# Mutating a Minibinder Against a Spirochaetota Phosphoesterase

The target is a phosphoesterase from Spirochaetota, or possibly one domain of it.

Target sequence: MNALTQLESGIVGDAASVEILAKKKNASLLVLSDTHGHYPLFQRIVQKYGPAADALLFAGDGMWDIVRYLENAYEDERYRAALPPVLAFVAGNGDGDRYRVCPGGQEGREDPDSEHGYPLAVPHTQTLTAAGHRVFLSHGNRYSVDIGTEVLVNVAKASGCEIAVFGHTHMPVAETVSNVLAVNPGSPARPRGYSSPGFALLQLESGRNPPIVQFKKV

Starting binder sequence: GFLKRFIKDFIKMMLYLQFLFPVRLLRIIIKFLRKLADSDDSDDDDLEKILEEFKEDLKQLFEDRKEILRANLKVFFEEQKERYKEEKKGKGGQ

The two are predicted to dock like this:
């Protein structure tokens, strides 16, 4: 069950859950991106696939969907129980870097300086370890992922990561470049390039490469 | 040989990285001009906000450039070092 507190890293959960995720023999990651305010869809995916996942990674452009889910999770144990124990997110080009999580739908959610609710900081990049694999999470817009993944992959590799999760293009990608697995779950709300609306599950085993990427249709 | 490939690969990487930054700069400029065109007005606070955002976008562009250059140089030299070691093993085994 997610602790619903934000760590200094930006991860929502607790330090114990982050350590457990890092040391698991097998980990399942729910990977979402680019939900663009389609909250009912975001909620449905998390409630269906979140209980079996050890982490939810959100690659940006939908932070209001994260905020709204957290507001419900503070008020309703069914939402909290479906949220994986580690929640990691990054800001996309359409997101801000600070939000307020206001259980009960307070007006303060639109003012990041409000005293109501709980502050939520949104980093531009995130790293975490899952089943011994280091994962780099970013939206990808800052690394020109529209043109190609080479820059993203080199930044991830320079950060000691072997997996780079990104979004922005709204197109599913699973490709290995320079021994880094680059994964884009696509968009469940606004797919592009004739892709199906969808997301990804990433299955990791300690000491084994490559990870398994499963693309899911909505 | 190795040195010739090293120089060719280094130049290719540097040219690619230099190509990427004008594209991002143009996108920042277009975003700025769009916000000015959509801005109506008598509200000087709106103009001040648009200008501050543009300034912040430019600052971020240059910070990203530094990060990207550092990362690509690090990875490039690490890969070239491994390539040299593998070529040296092949020569030593013959």
């Amino acid at each position: 069950m997610n602790a619903l507190t934000q760590l200094e890293s930006g991860i929502v959960g607790d330090a114990a859950s982050v350590e457990i995720l890092a040391k698991k023999k097998n980990a399942s990651l729910l990977v979402l991106s680019d939900t663009h305010g389609h909250y009912p869809l975001f909620q449905r995916i998390v409630q269906k696939y979140g209980p079996a996942a050890d982490a939810l990674l959100f690659a940006g452009d939908g932070m209001w969907d994260i905020v709204r889910y957290l507001e419900n999770a503070y008020e309703d144990e069914r939402y909290r129980a479906a949220l994986p124990p580690v929640l990691a997110f990054v800001a996309g080009n359409g997101d801000g870097d600070r939000y307020r999580v206001c259980p009960g739908g307070q007006e303060g959610r639109e003012d990041p300086d409000s005293e109501h609710g709980y502050p939520l900081a949104v980093p531009h990049t995130q790293t975490l370890t899952a089943a011994g694999h280091r994962v780099f999470l970013s939206h990808g817009n800052r690394y020109s992922v529209d043109i190609g993944t080479e820059v993203l992959v080199n930044v991830a590799k320079a950060s000691g990561c072997e997996i780079a999760v990104f979004g922005h293009t709204h197109m599913p990608v699973a490709e290995t470049v320079s021994n880094v697995l680059a994964v884009n779950p696509g968009s469940p709300a606004r797919p592009r390039g004739y892709s199906s609306p969808g997301f990804a599950l990433l299955q990791l085993e300690s000491g084994r490469n490559p990870p398994i990427v499963q693309f899911k249709k909505v | 040989g190795f040195l010739k490939r090293f120089i060719k690969d280094f130049i290719k990487m540097m040219l690619y990285l230099q190509f990427l930054f004008p594209v991002r700069l143009l996108r920042i400029i277009i975003k700025f001009l769009r916000k000015l065109a959509d801005s109506d007005d008598s509200d000087d606070d709106d103009l001040e906000k648009i200008l501050e955002e543009f300034k912040e976008d430019l600052k971020q562009l240059f910070e990203d450039r530094k990060e990207i250059l550092r990362a690509n140089l690090k990875v490039f030299f690490e890969e070239q070092k491994e390539r040299y070691k593998e070529e040296k093993k092949g020569k030593g085994g013959q």

Every structure and outcome here comes from computational prediction, and none has been measured.

## Trial 1: D40K, E48K and G93P

Would D40K, E48K and G93P together strengthen the binder's predicted grip on the target?

Result: No, predicted binding stays roughly where it was. The binder's Asp40 and Gly93 lie in loops and Glu48 in helix 2, and none keeps a lasting contact with the target before or after mutation. Reversing charges and stiffening the backbone seem to matter little at these sites. The starting design remains the reference, the best design so far, on which each trial builds.

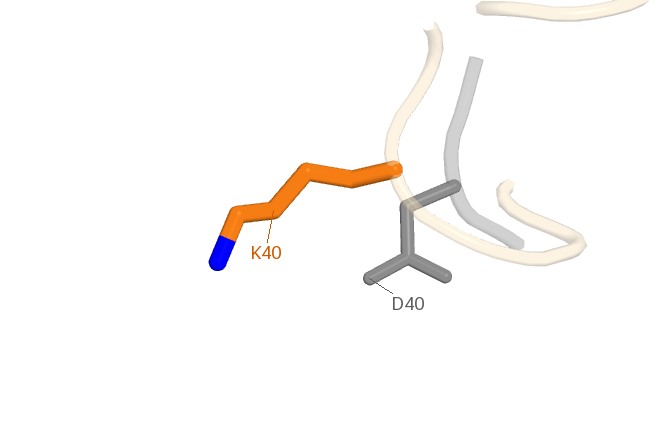
The binder's D40K site, with the old side chain in gray and the new in orange; target residues are blue in these close-ups, but none is near enough to appear here. The close-ups each come from a single predicted structure, whose polar contacts are dashed; the text counts only contacts that most of the models share.

## Trial 2: L20A, V23T and I68V

Does combining L20A, V23T and I68V weaken the predicted interaction?

Result: Yes, it weakens greatly, and the model can no longer place the binder reliably. In the reference, Leu20 on helix 1 rests against the target's Ser144 and Ile147, while Ile68 on helix 2 meets the target's Tyr143 and Val151. Val23, also on helix 1, has no regular partner. Shortening both contacting side chains plausibly leaves gaps in a hydrophobic patch, though no single mutation can be blamed. The reference stays.

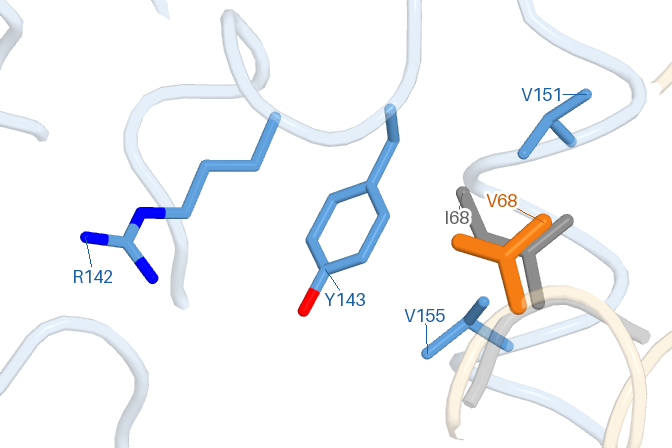
The binder's I68V mutation beside the target's Arg142, Tyr143, Val151 and Val155.

## Trial 3: V23M, Q60W and I68L

Suppose you could order the variant with V23M, Q60W and I68L. Is it expected to bind better or worse than the reference?

Result: Far worse; predicted binding drops, and no dependable bound arrangement emerges. The binder's Gln60, on helix 2, normally hydrogen-bonds to the target's Arg142, and tryptophan lacks its amide oxygen. Methionine lengthens position 23, while leucine keeps the volume of Ile68 but moves its branch. Both variants altering positions 23 and 68 fare badly, so shape may matter there, but the causes are entangled. The reference is unchanged.

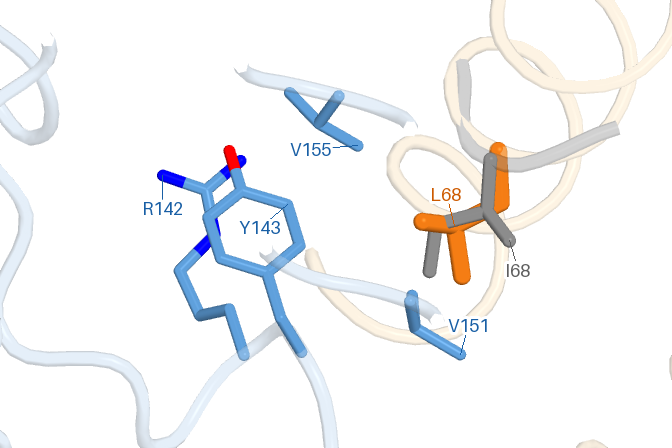
The binder's I68L mutation with the target's Arg142, Tyr143, Val151 and Val155.

## Trial 4: F10Y, L47K and E52K

True or false: relative to the reference, F10Y, L47K and E52K would favor predicted binding.

Result: True; predicted binding plainly improves. Position 10 is on the binder's helix 1, positions 47 and 52 are on helix 2, and neither the old nor the new side chains engage the target consistently. Contacts therefore do not explain the gain. The added polarity and positive charge might affect how the helices settle, but the mutations share the credit. All three carry forward into the new reference.

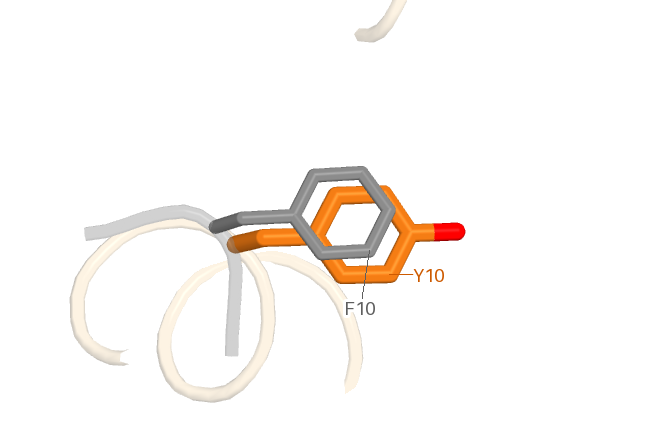
The binder's F10Y mutation, with no target residue close enough to draw.

## Trial 5: K8R

Going by the prediction, would you keep the K8R variant or drop it?

Result: Either way; predicted binding hardly shifts. Lysine and arginine are both positive, and neither holds on to the target from this spot on helix 1. Elsewhere, the binder's Tyr16 recovers a hydrogen bond to the target's Glu150, present at the start but missing from the current reference. That bond brings no evident benefit, and K8R is left behind.

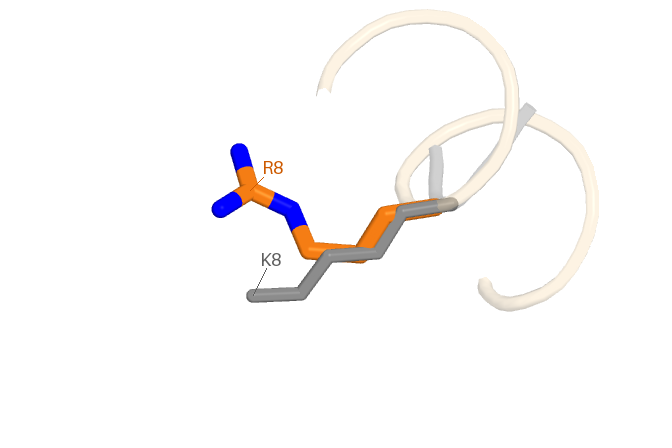
The binder's K8R mutation, with no target residue in drawing range.

## Trial 6: V23P, R27S and Q60R

Would V23P, R27S and Q60R tighten the binder's modelled hold on the target?

Result: No, the modelled hold is much weaker. The binder's Val23 grazes the target's Ile147 in this reference, and proline loses that touch and may distort helix 1. Serine at position 27 gives up a salt bridge to the target's Asp146. Where Gln60 only brushes the target's Arg142, the new arginine presses against it, bringing positive charges together.

The binder's Leu20 also loses the target's Ser144, and its Val75 loses the target's Ala158, suggesting a disturbance along both helices. Repulsion and helix distortion are both plausible causes. The reference stands.

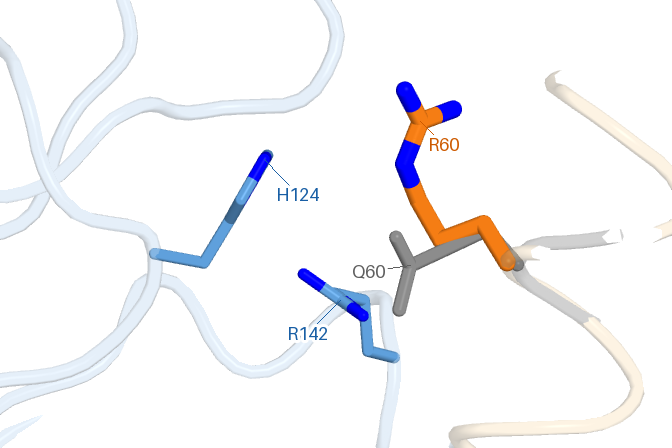
The binder's Q60R mutation near the target's His124 and Arg142.

## Trial 7: D43G, E78A and K81A

Do D43G, E78A and K81A loosen the predicted interaction?

Result: No, it is essentially unaffected. The binder's Asp43 is in a loop, and Glu78 and Lys81 are on helix 2. None has a persistent partner on the target, nor do the smaller replacements, so these charges appear dispensable as a group. The mutations are not retained.

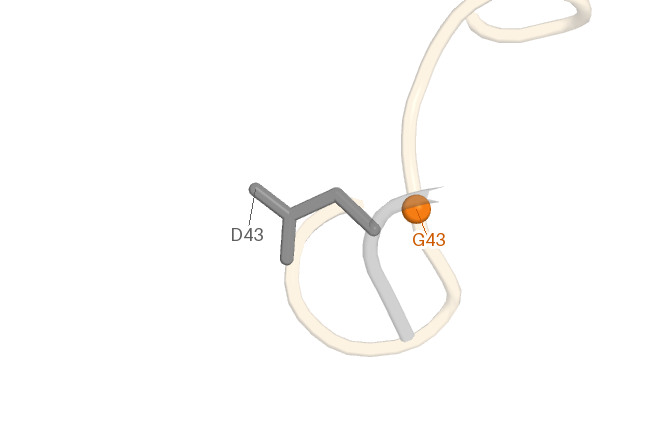
The binder's D43G site, with no target residue near enough to show.

## Trial 8: Y16M, R24T and Q60K

Would a binder carrying Y16M, R24T and Q60K be expected to bind better or worse than the reference?

Result: Much worse; predicted binding falls, and the binder's placement becomes uncertain. On helix 1 of the reference, Tyr16 leans on the target's Ile147, while Arg24 lies along the target's Arg142 and hydrogen-bonds to its backbone. Methionine removes the aromatic ring, and threonine probably cannot match arginine's reach. Lysine replaces the lightly touching Gln60 with a positive charge near Arg142, echoing trial 6, although neither trial isolates that effect. The reference is kept.

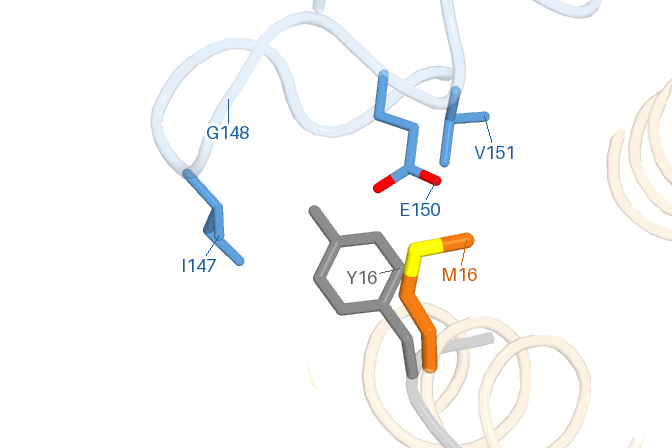
The binder's Y16M mutation beside the target's Ile147, Gly148, Glu150 and Val151.

## Trial 9: P22V

True or false: P22V would favor binding to the target in the model.

Result: True; modelled binding is plainly better. Neither proline nor valine at the binder's position 22 stays in contact with the target. Proline, however, lacks the backbone NH that a helix uses for hydrogen bonding. Replacing it may steady helix 1, which presents Tyr16, Leu20, Arg24 and Arg27 to the target.

The binder's Tyr16 also regains its hydrogen bond to the target's Glu150, but that happens without benefit in trial 5, so it is unlikely to be the whole explanation. P22V joins the reference.

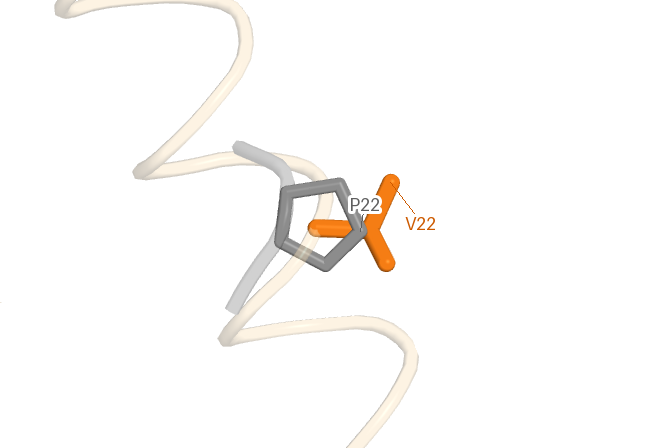
The binder's P22V mutation, with no target residue close enough to appear.

## Trial 10: K74V

On predicted binding, is K74V a mutation to keep or to drop?

Result: Either would do; predicted binding is about the same. The binder's Lys74, on helix 2, touches the target's Ala158 and hydrogen-bonds to its backbone. The shorter, nonpolar valine does neither. An exposed hydrogen bond competes with water, which may be why losing this one costs so little. The reference keeps lysine.

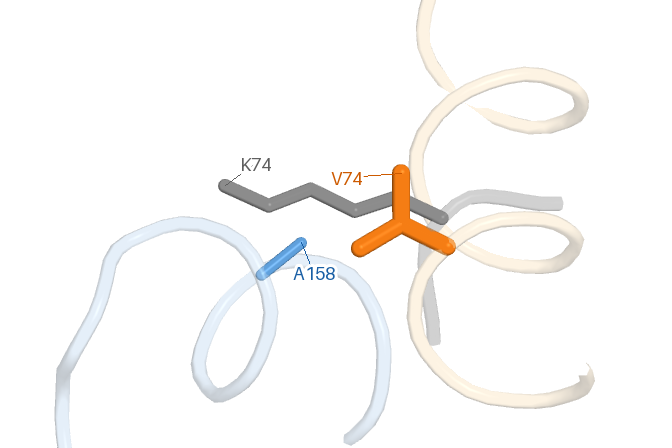
The binder's K74V mutation next to the target's Ala158.

## Trial 11: R24A

Would R24A give the binder a firmer predicted grip?

Result: No, the predicted grip remains much as it was. Alanine gives up both the hydrogen bond from the binder's Arg24 to the backbone of the target's Arg142 and the close contact with that residue. The long side chain thus appears optional, which hints that losing it is not enough to explain trial 8. The reference keeps Arg24.

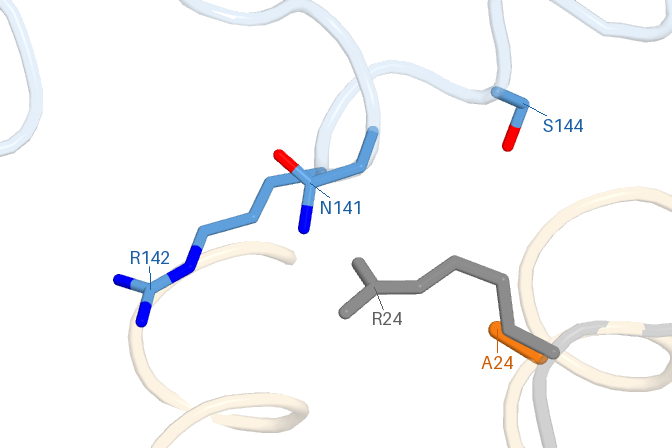
The binder's R24A mutation with the target's Asn141, Arg142 and Ser144.

## Trial 12: Q60W

Does Q60W on its own weaken the computed interaction?

Result: No, the computed interaction barely changes. The binder's Gln60 hydrogen-bonds to the target's Arg142 in this reference. Tryptophan loses that bond but lies against both Arg142 and the target's His124, so its broad, uncharged ring may compensate. This points toward V23M, I68L or the combination in trial 3, although the reference has changed since then. Gln60 stays.

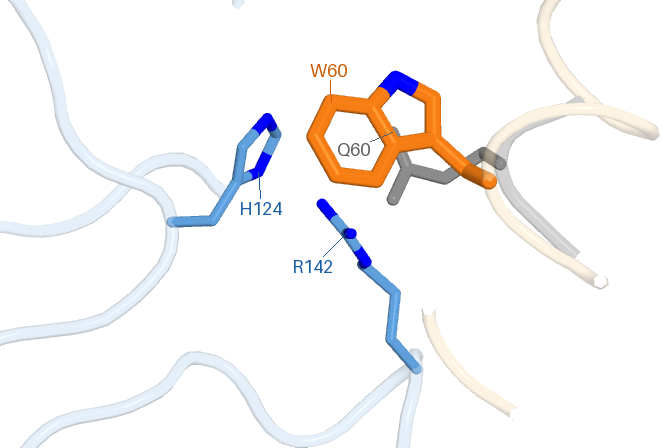
The binder's Q60W mutation beside the target's His124 and Arg142.

## Trial 13: K74M

If you ordered the K74M variant, should you expect better or worse binding than the reference?

Result: Neither; predicted binding is about level. Methionine at the binder's position 74 still reaches the target's Ala158 but cannot make lysine's hydrogen bond, and the binder's neighboring Val75 slips off Ala158. Together with K74V, this suggests that this end of the interface is forgiving. The reference does not change.

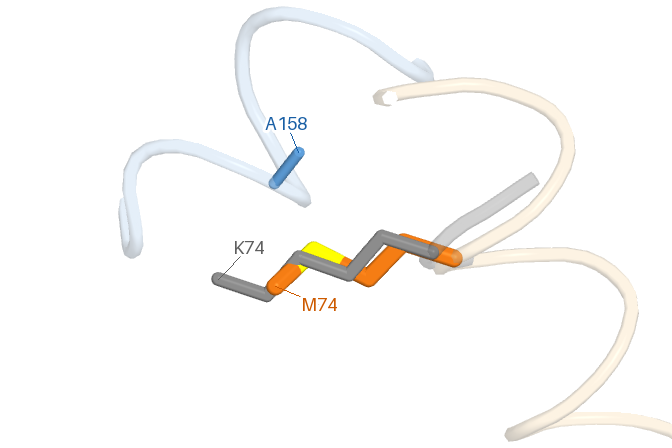
The binder's K74M mutation near the target's Ala158.

## Trial 14: L20Q

True or false: compared with the reference, L20Q would favor predicted binding.

Result: False; the prediction is plainly worse. The binder's Leu20 nestles against the target's Ser144 and Ile147. Glutamine keeps Ser144 but trades Ile147 for the target's Val151. Its unbranched, polar side chain probably fits this largely hydrophobic spot less well than leucine. The reference keeps Leu20.

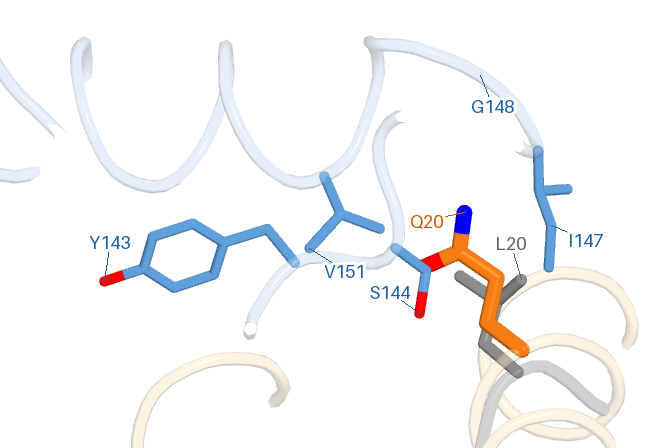
The binder's L20Q mutation among the target's Tyr143, Ser144, Ile147, Gly148 and Val151.

## Trial 15: R27A

Would the prediction lead you to keep R27A or drop it?

Result: Either way; predicted binding holds steady. Alanine removes the salt bridge between the binder's Arg27 and the target's Asp146 and offers no contact in return. Surface charges are well solvated even when unpaired, so this pair may contribute little. Its loss alone is unlikely to account for trial 6. The reference retains arginine.

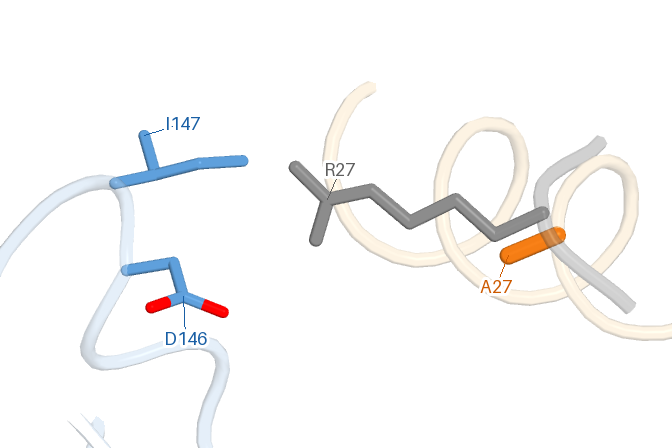
The binder's R27A mutation beside the target's Asp146 and Ile147.

## Trial 16: L20M

Would L20M strengthen the binder's modelled grip on the target?

Result: No, the modelled grip plainly weakens. Methionine at the binder's position 20 touches the target's Ser144 and Ile147 just as leucine does, so the contacts alone do not explain the loss. It is hydrophobic but, like glutamine, unbranched and more flexible. The two results suggest that leucine's compact, branched shape matters. The reference is unchanged.

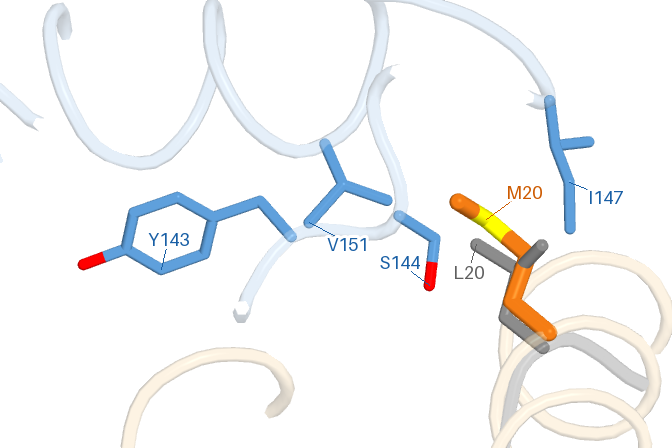
The binder's L20M mutation with the target's Tyr143, Ser144, Ile147 and Val151.

## Trial 17: L17E, D64E and E67A

Do L17E, D64E and E67A together weaken the predicted interaction?

Result: Yes, severely, and the model finds no convincing placement for the binder. In the reference, Leu17 on helix 1 lightly touches the target's Val151. On helix 2, Asp64 forms a salt bridge with the target's Arg142, and Glu67 lies against the target's Tyr143 and hydrogen-bonds to it.

The mutations put a charge near a hydrophobic surface, lengthen the salt-bridging side chain and remove the hydrogen-bond acceptor for Tyr143. Any of these could contribute, and none is carried forward.

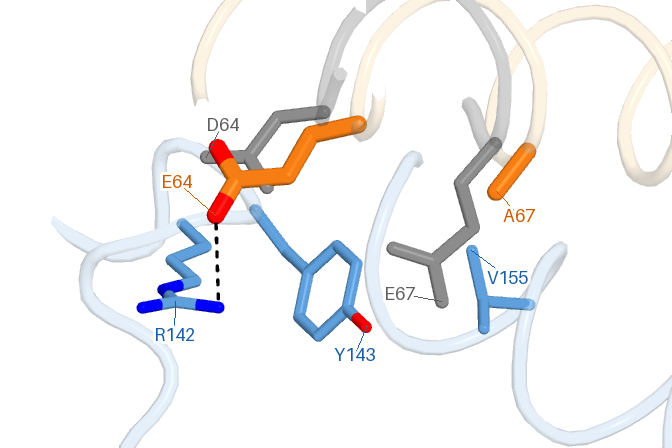
The binder's D64E and E67A mutations with the target's Arg142, Tyr143 and Val155.

## What the predictions favor

The best design is the reference from trial 9, carrying F10Y, P22V, L47K and E52K. Its interface is modelled with confidence, and its predicted binding is far better than that of the starting design.

Final binder sequence: GFLKRFIKDYIKMMLYLQFLFVVRLLRIIIKFLRKLADSDDSDDDDKEKILKEFKEDLKQLFEDRKEILRANLKVFFEEQKERYKEEKKGKGGQ

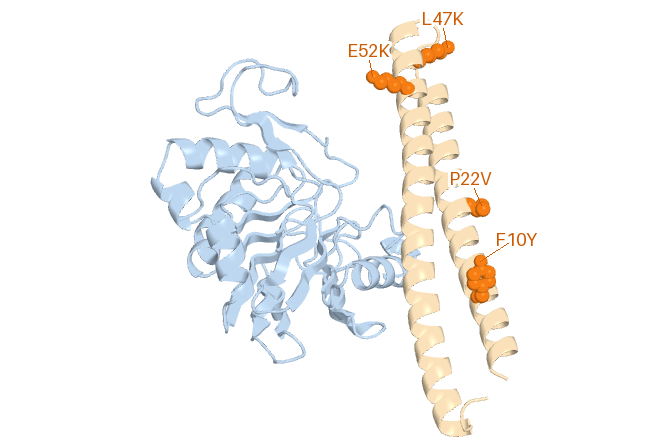
The whole final complex, with the target in pale blue, the binder in pale orange and the side chains that differ from the start as orange spheres.

None of the retained mutations makes a lasting contact with the target. The predictions appear to reward better support for the existing interface, most clearly the removal of proline from helix 1.

At the interface, they favor leucine at the binder's position 20, against the target's Ser144 and Ile147, over both glutamine and methionine. They also support keeping the binder's hydrophobic Ile68 against Tyr143 and Val151, its aromatic Tyr16 bonded to Glu150, and its acidic Asp64 and Glu67 facing Arg142 and Tyr143. That evidence is weaker, since these positions change only in combinations.

Farther along helix 2, small Ala71 meets the target's Val155, polar Asn72 bonds to Asn154, nonpolar Val75 touches Asn154, Lys157 and Ala158, and acidic Glu79 pairs with Lys157. No trial tests these residues. The binder's Arg24, Arg27 and Lys74 can each be replaced with little predicted cost, and position 60 accepts glutamine or tryptophan.

The predictions argue most directly against replacing Leu20. With less certainty, they also discourage reshaping Ile68, introducing proline into helix 1, placing a charge near the target's Val151 and pointing a positive side chain from position 60 at the target's Arg142.